Researcher: The target is a PqqD family protein from Halobacteriovorax: MESQLDNLYPVKKGKLAKDKDENFMLLNSEGKAYSTNSAILLIWELCSGESSVTQLCNELRANSKNNSVDLTEKVSEIIEKLNKAKLVEFKRLEH

The starting binder is a nanobody: QVKLQESGGGLVQPGESLTLSCAVSVRIFELFTMGWYRQAPGKQREMVASIATDGLTAYLDSVKGRFTVSRDNTKNTVKLQMNSLKPEDTAIYYCNAENSTPDVTFDYWGQGTQVTVSS

Predicted complex (target, then binder):
């Protein structure tokens, strides 16, 4: 699990949008809209393709007030849900 | 990466004013609750002022009426106007950005800027 996360580089896809009430939402390439929260948006924004899932988890853990034992699992679950929604794709390593 | 950079600190005399500024390097800046904290030597860090995503502000009792926090979501900045400064306001002032949900809280800190009010 950890070695796989070291090799997965998530790249945010889709668009950030606001509804008429100024709430953020994410639009994927198929035009589907997803409600979101501030933590999901932060994780999505940090998925630049330049950091592995492990590196993102380390950054978020270093900047969390609640050093949850399961922060890696929570972030990984969010990234996987974003991937299922076509809001994140994993960069194929060609090295 | 989320980075915070404070500026505007310095040495002033009692009764003078300073404006602290904090620049934040993230597109979703408006989703962060922004805060100013301070720490004097030998003391715990304490919240001085905060400004929520909806603009609601809160202040430490000892600075109410003297300090004003504001944010500019178009420039990704938060400012602290400090008027009527007193020697007890001497501290390192830190900018804080907090992203909270019921499940998790992430926060980011600047390196701090020194404010010294001569006695």
């Amino acid at each position: 699990m950890e070695s796989q996360l070291d090799n997965l580089y998530p790249v945010k896809k889709g668009k950030l949008a606001k509804d008429k009430d100024e709430n953020f939402m994410l639009l994927n390439s198929e035009g589907k809209a997803y409600s979101t929260n501030s933590a999901i948006l932060l994780i999505w924004e940090l998925c630049s393709g330049e950091s592995s899932v492990t590196q993102l988890c380390n950054e978020l853990r270093a900047n969390s007030k609640n050093n949850s034992v399961d922060l890696t699992e929570k972030v990984s679950e969010i990234i996987e849900k974003l991937n299922k929604a076509k809001l994140v794709e994993f960069k194929r390593l060609e090295h | 990466q989320v980075k915070l950079q404070e500026s505007g600190g310095g040495l002033v005399q009692p009764g003078e004013s300073l404006t602290l500024s904090c620049a934040v390097s993230v597109r979703i800046f408006e989703l962060f609750t922004m805060g100013w904290y301070r720490q004097a030597p030998g003391k715990q860090r304490e919240m001085v002022a905060s400004i929520a995503t909806d603009g609601l502000t809160a202040y430490l009792d000892s600075v109410k009426g003297r300090f004003t926090v504001s944010r500019d979501n178009t420039k990704n900045t938060v400012k602290l106007q400090m008027n009527s400064l007193k020697p007890e306001d001497t501290a390192i002032y830190y900018c804080n950005a907090e992203n909270s949900t019921p499940d998790v809280t992430f926060d980011y800190w600047g390196q701090g800027t020194q404010v010294t009010v001569s006695s």

With each chain numbered sequentially, rather than by an antibody scheme, how does the binder sit?

Modeller: The structures and outcomes here are all computed predictions, with nothing measured in a lab. In the binder's CDR1 loop, I28, L31 and F32 cover a hydrophobic patch formed by target F24, L41 and L42, while R27 and E30 form salt bridges with target E45 and K18. In CDR3, N99 and S100 hydrogen-bond to target S38, and F106 nestles among target leucines. On either side of it, T105 and D107 pair their backbones with target K65 and N63. This design is the initial parent sequence, the best so far, which changes only when a step improves on it.

Researcher: What do the binder substitutions T101→M/F106→Y do?

Modeller: T101 rests on target A39, and F106 on L42, L60, S64 and L71. The step is predicted to be deleterious. Both replacements keep those partners, but hydrogen bonds from binder N99 and S100 to target S38 disappear, so the extra bulk may shift the loop.

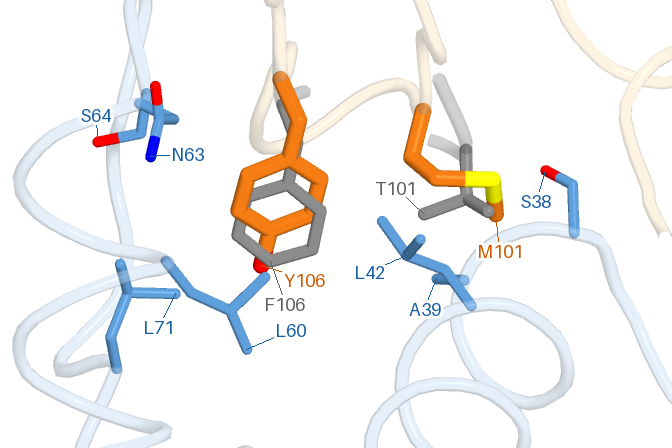
T101→M/F106→Y near target A39, L42 and L60, with old side chains gray, new ones orange and target residues blue. Only one of the repeated predictions is pictured each time, with dashes for its possible hydrogen bonds; the text counts only contacts that most of the models share.

Researcher: And F106→W/D107→N?

Modeller: F106 sits among those leucines, and D107 touches target N63 and K65. The change is predicted to be neutral, so the parent sequence stays. Tryptophan gains target A39, N63 and a hydrogen bond to the L60 backbone but leaves L71. Asparagine keeps the backbone bond but leaves K65. Gains and losses may cancel.

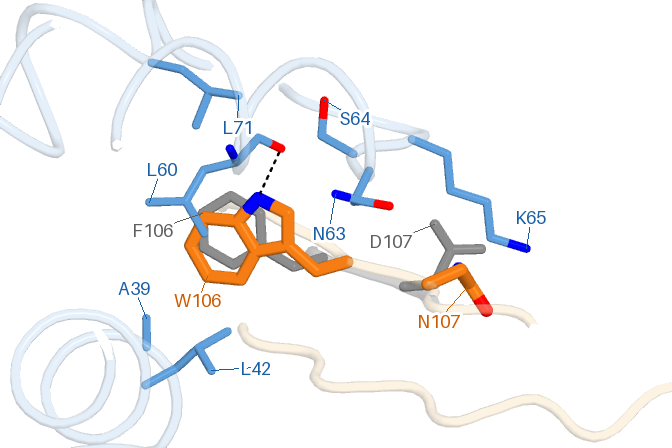
F106→W/D107→N beside target L42, L60, N63 and K65.

Researcher: What about F32→M/T101→M?

Modeller: F32 contacts target L42, and T101 contacts A39. This variant ranks far lower. The prediction cannot place the binder reliably, so there are no contacts to explain why.

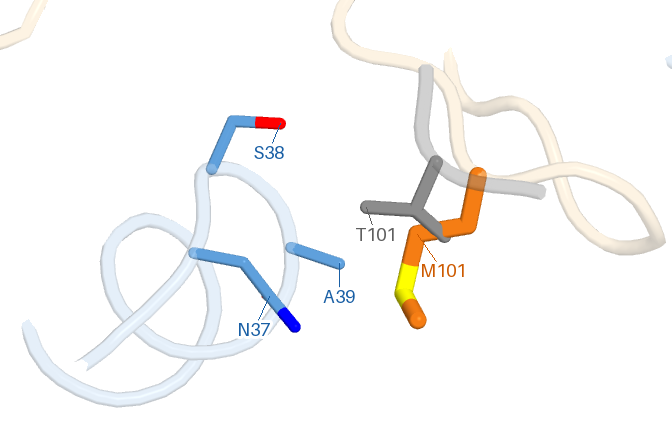
T101→M beside target N37, S38 and A39.

Researcher: What happens with E30→Y/L31→S/T105→I?

Modeller: E30 meets target K18 and F24, L31 covers F24, S38 and L41, and T105 lies along K65. The step is predicted to diminish binding. Isoleucine preserves the K65 contacts, but tyrosine gives up the salt bridge and serine reaches only S38. Losing both charge pairing and hydrophobic cover probably costs CDR1 some grip.

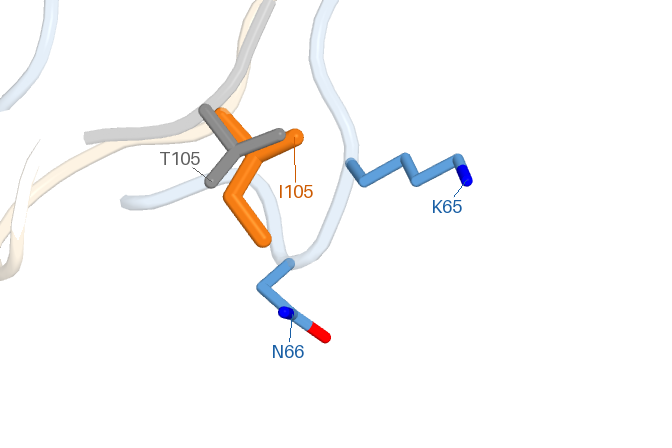
T105→I next to target K65 and N66.

Researcher: How does F32→M/S100→R fare?

Modeller: F32 again starts on target L42, while the S100 backbone bonds to S38. The pair comes out behind in the prediction. Arginine preserves that bond, but methionine finds no stable partner and binder L31 leaves target L41. The aromatic ring may help hold CDR1 against the patch.

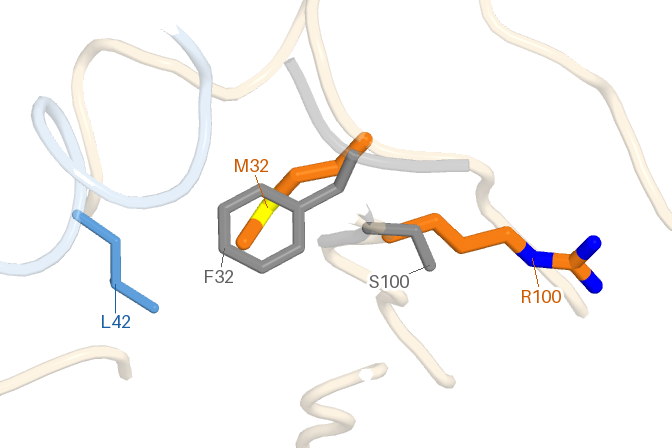
F32→M/S100→R with target L42.

Researcher: And E98→R/S100→R/V104→F?

Modeller: E98 forms a salt bridge with target K65, S100 bonds to S38, and V104 only grazes A39 and L71. The step is predicted to be beneficial, and all three substitutions enter the parent sequence. Phenylalanine settles among target A39, L71, K74, V75 and I78. R98 now faces a like charge in K65, and R100 hardly reaches S38. Filling that largely hydrophobic pocket plausibly outweighs those costs, though no variant isolates it.

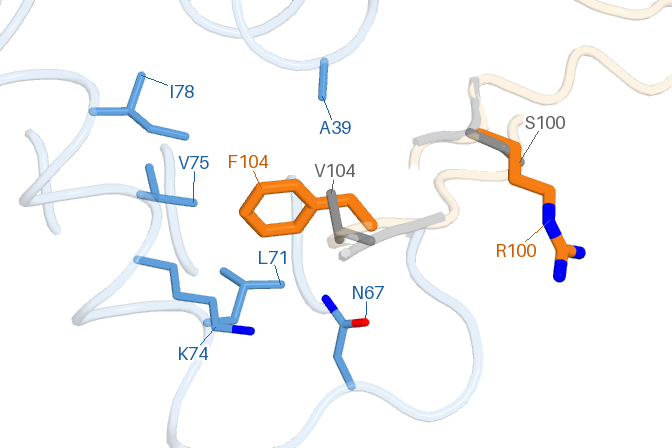
S100→R/V104→F with target A39, L71, K74, V75 and I78.

Researcher: What does L31→V/F106→M/Y108→F do?

Modeller: L31 covers target F24, S38 and L41, F106 touches L42, L60 and S64, and Y108 rests on L42 and N63. The variant falls far behind in the prediction. F108 keeps its partners, but the shorter valine misses L41, and methionine trades L42 for N63 and L71. Binder F32 also leaves L42, so the central patch may be less snugly covered.

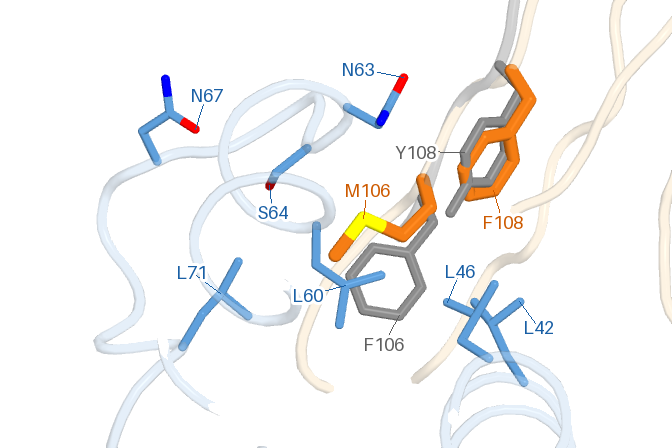
F106→M/Y108→F near target L42, L60, N63 and L71.

Researcher: How about L31→W/R100→L?

Modeller: L31 starts on the same patch, and R100 merely brushes target S38. This is predicted to diminish binding sharply. Tryptophan reaches target L16 and keeps F24 and L41 but leaves S38, while L100 has no consistent partner. Binder F104 also loses target V75, suggesting that the bulky ring may disturb how both loops sit.

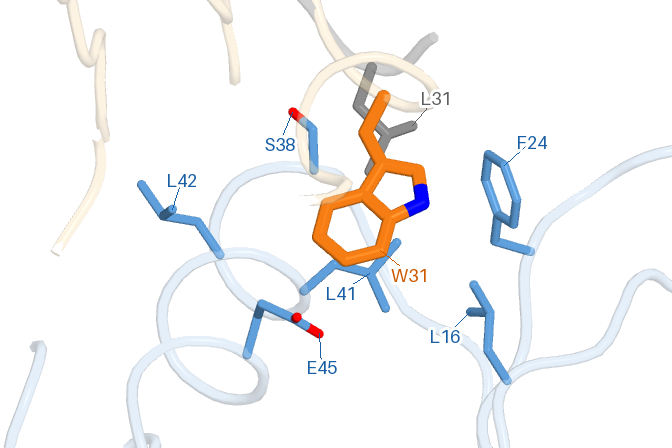
L31→W among target L16, F24, S38 and L41.

Researcher: What comes of R27→K/T101→S?

Modeller: R27 forms a salt bridge with target E45 while lying near the positive K12, and T101 touches N37 and A39. The pair ranks higher and is carried forward. Lysine bonds to E45 through its backbone, without the salt bridge, and serine makes only glancing contact. A backbone bond from binder R100 to target S38 replaces one of N99's bonds. Smaller side chains may let the loops settle, but the contacts offer no clear explanation.

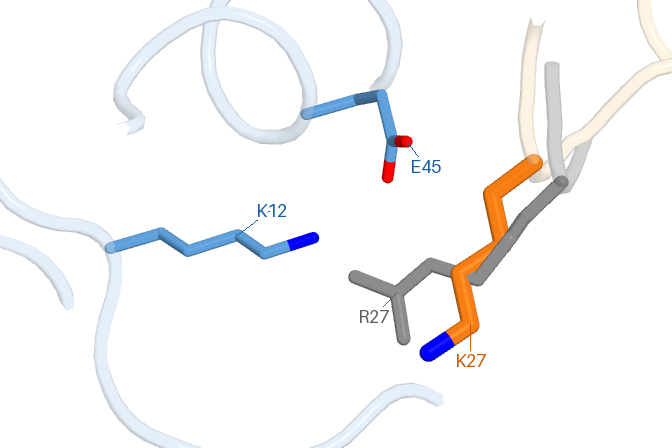
R27→K beside target K12 and E45.

Researcher: And T105→M/D107→F?

Modeller: Both old side chains lean on target K65, and their backbones pair with K65 and N63 respectively. The step is predicted to be strongly deleterious. Phenylalanine retains the contacts at 107, but methionine loses the backbone bond and only skims the target. Two large nonpolar groups may fit poorly along this polar edge.

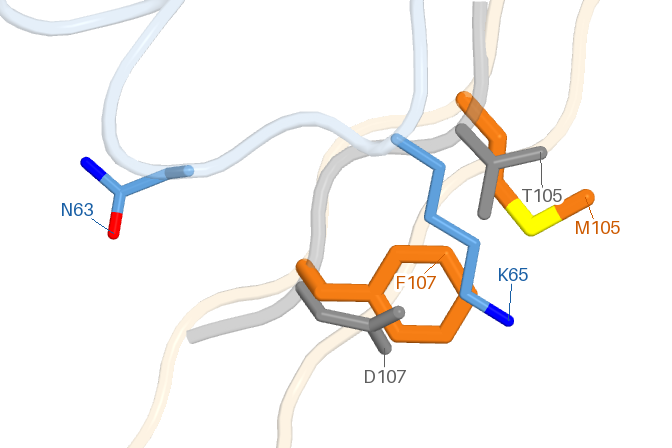
T105→M/D107→F alongside target N63 and K65.

Researcher: How does N99→Q/T105→V compare?

Modeller: N99 bonds to the backbone of target S38 and touches L42, while T105 pairs with K65. The variant ranks lower. Valine keeps the K65 contacts. Glutamine still bonds to S38, though no longer to its backbone, and trades L42 for A39. Binder I28 also moves off target L16 and E45, so the longer side chain may nudge the neighbouring loop.

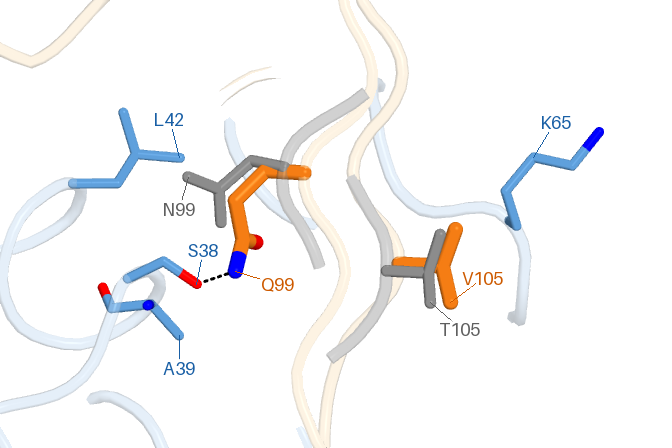
N99→Q/T105→V with target S38, A39, L42 and K65.

Researcher: What about E30→K/N99→V?

Modeller: In this parent sequence E30 rests on target F24, and N99 on S38 and L42. The prediction puts the pair behind. Lysine keeps F24 but brings a positive charge near target K18. Valine touches S38 and A39 without a hydrogen bond, and binder K27 loses its bond to target E45. Repulsion and altered packing could both contribute.

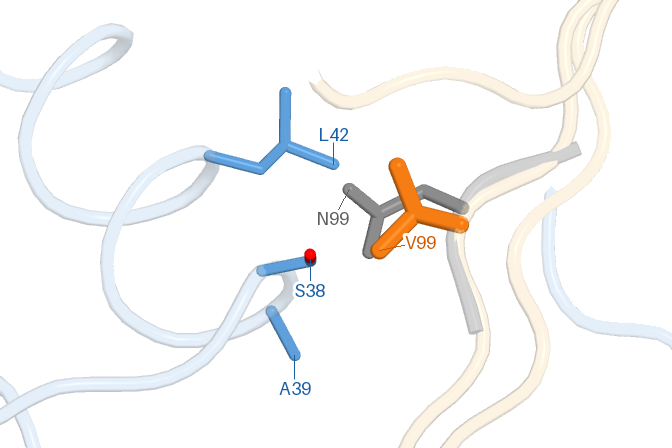
N99→V near target S38, A39 and L42.

Researcher: And N99→H/F104→I/T105→Y?

Modeller: N99 contacts target S38 and L42, F104 fills the pocket around V75, and T105 pairs with K65. A large drop in binding is predicted. Histidine bonds to S38 and tyrosine keeps the backbone pairing, but isoleucine reaches only target L71. The mostly vacated pocket is the likeliest cause, though the other substitutions may share the blame.

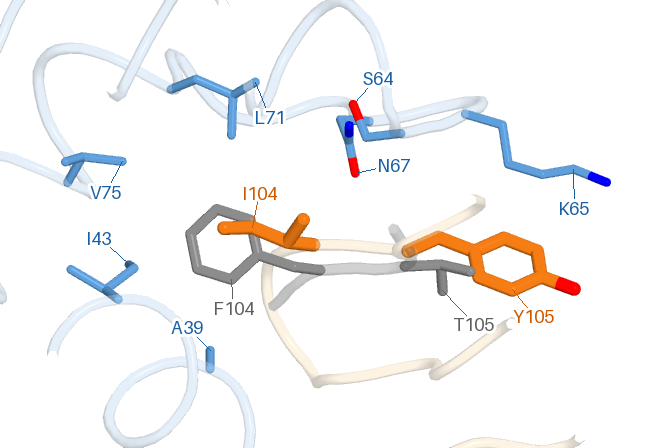
F104→I/T105→Y with target A39, K65, L71 and V75.

Researcher: What does K27→E/D103→Y do?

Modeller: K27 lies near target K12 and bonds to E45, while D103 just brushes K74. This variant ranks much lower. Glutamate gains a salt bridge with K12 and touches target W44, but sits close to the negative E45. Tyrosine leans on K74, while binder F104 loses target V75. Repulsion and a disturbed pocket may outweigh the new contacts.

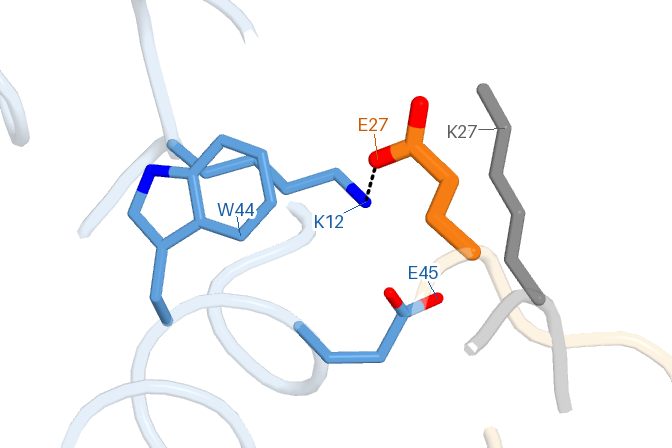
K27→E among target K12, W44 and E45.

Researcher: How does I28→Y/F106→M fare?

Modeller: I28 touches target L16 and E45, and F106 touches L42, L60 and S64. The step is predicted to be severely deleterious. No reliable binding arrangement emerges, so the cause is uncertain. Both variants containing F106→M fare badly, which hints that a ring matters there, although each includes other substitutions.

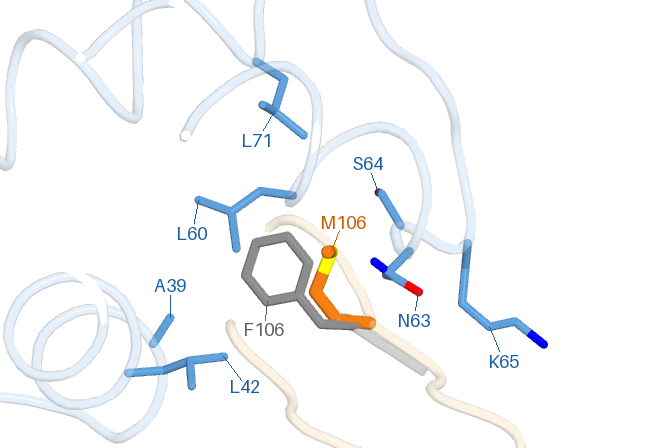
F106→M laid onto the parent sequence's pose, near target L42, L60 and S64.

Researcher: What happens with E30→R/S101→G/D107→L?

Modeller: E30 rests on target F24, S101 grazes N37 through A39, and D107 meets N63 and K65. The combination comes out behind in the prediction. Arginine and leucine keep their predecessors' contacts, and glycine only brushes A39. Binder L31 leaves target S38, and R100 loses its bond there. Glycine may loosen the loop, and removing acids near target lysines may weaken attraction.

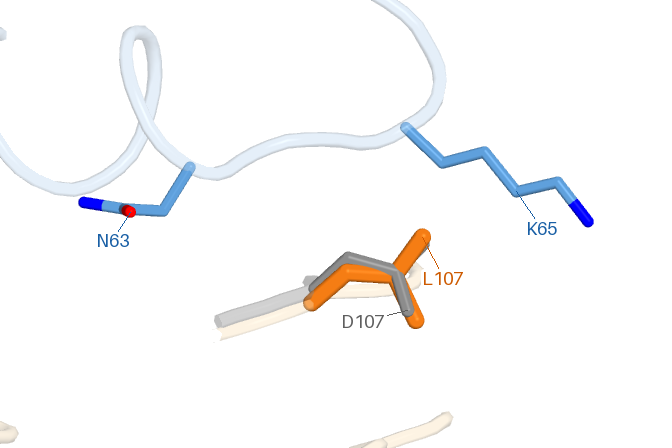
D107→L beside target N63 and K65.

Researcher: And N99→L/D107→E?

Modeller: N99 bonds to the target S38 backbone and touches L42, while D107 pairs with N63 and leans on K65. The step is predicted to boost binding, and both substitutions are kept. Leucine simply rests on S38. Glutamate retains the old contacts and adds a salt bridge with K65, probably through its longer reach, while the binder T105 backbone gains a bond to target N66. These may repay the lost asparagine bond, but neither substitution can be credited alone.

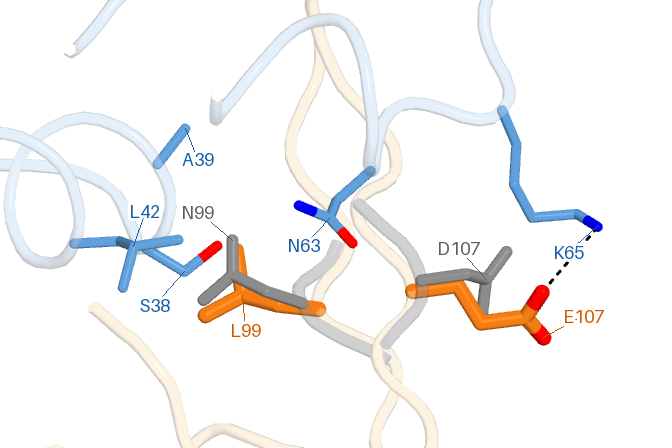
N99→L/D107→E with target S38, L42, N63 and K65.

Researcher: Which design is best overall?

Modeller: The one carrying R27→K/E98→R/N99→L/S100→R/T101→S/V104→F/D107→E ranks far higher than the start and has a confidently predicted interface. Its sequence is: QVKLQESGGGLVQPGESLTLSCAVSVKIFELFTMGWYRQAPGKQREMVASIATDGLTAYLDSVKGRFTVSRDNTKNTVKLQMNSLKPEDTAIYYCNARLRSPDFTFEYWGQGTQVTVSS

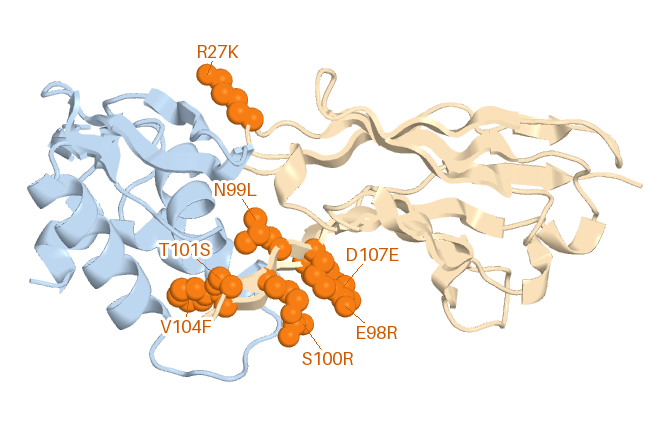
The final complex, with the target pale blue, the binder pale orange and side chains that differ from the start as orange spheres.

Researcher: So what does this target want from a binder?

Modeller: Since the substitutions come in groups, the lessons for single positions are inferences. The predictions favor aromatic anchors in CDR3, with F104 in the pocket lined by target A39, L71, K74, V75 and I78, and F106, or perhaps tryptophan, against target L42 and L60. In CDR1 they favor keeping I28, L31 and F32 around the target's hydrophobic patch.

At the rim, they favor backbone pairing from binder positions 105 and 107, and acidic side chains at 30, 103 and 107 facing target K18, K74 and K65 respectively. Lysine at 27, leucine at 99 and a small serine at 101 also suit the modelled interface. They disfavor variants that remove the rings at 32, 104 or 106, shrink or enlarge L31, put an acid at 27 or a base at 30, or place bulky groups at 101 and 105.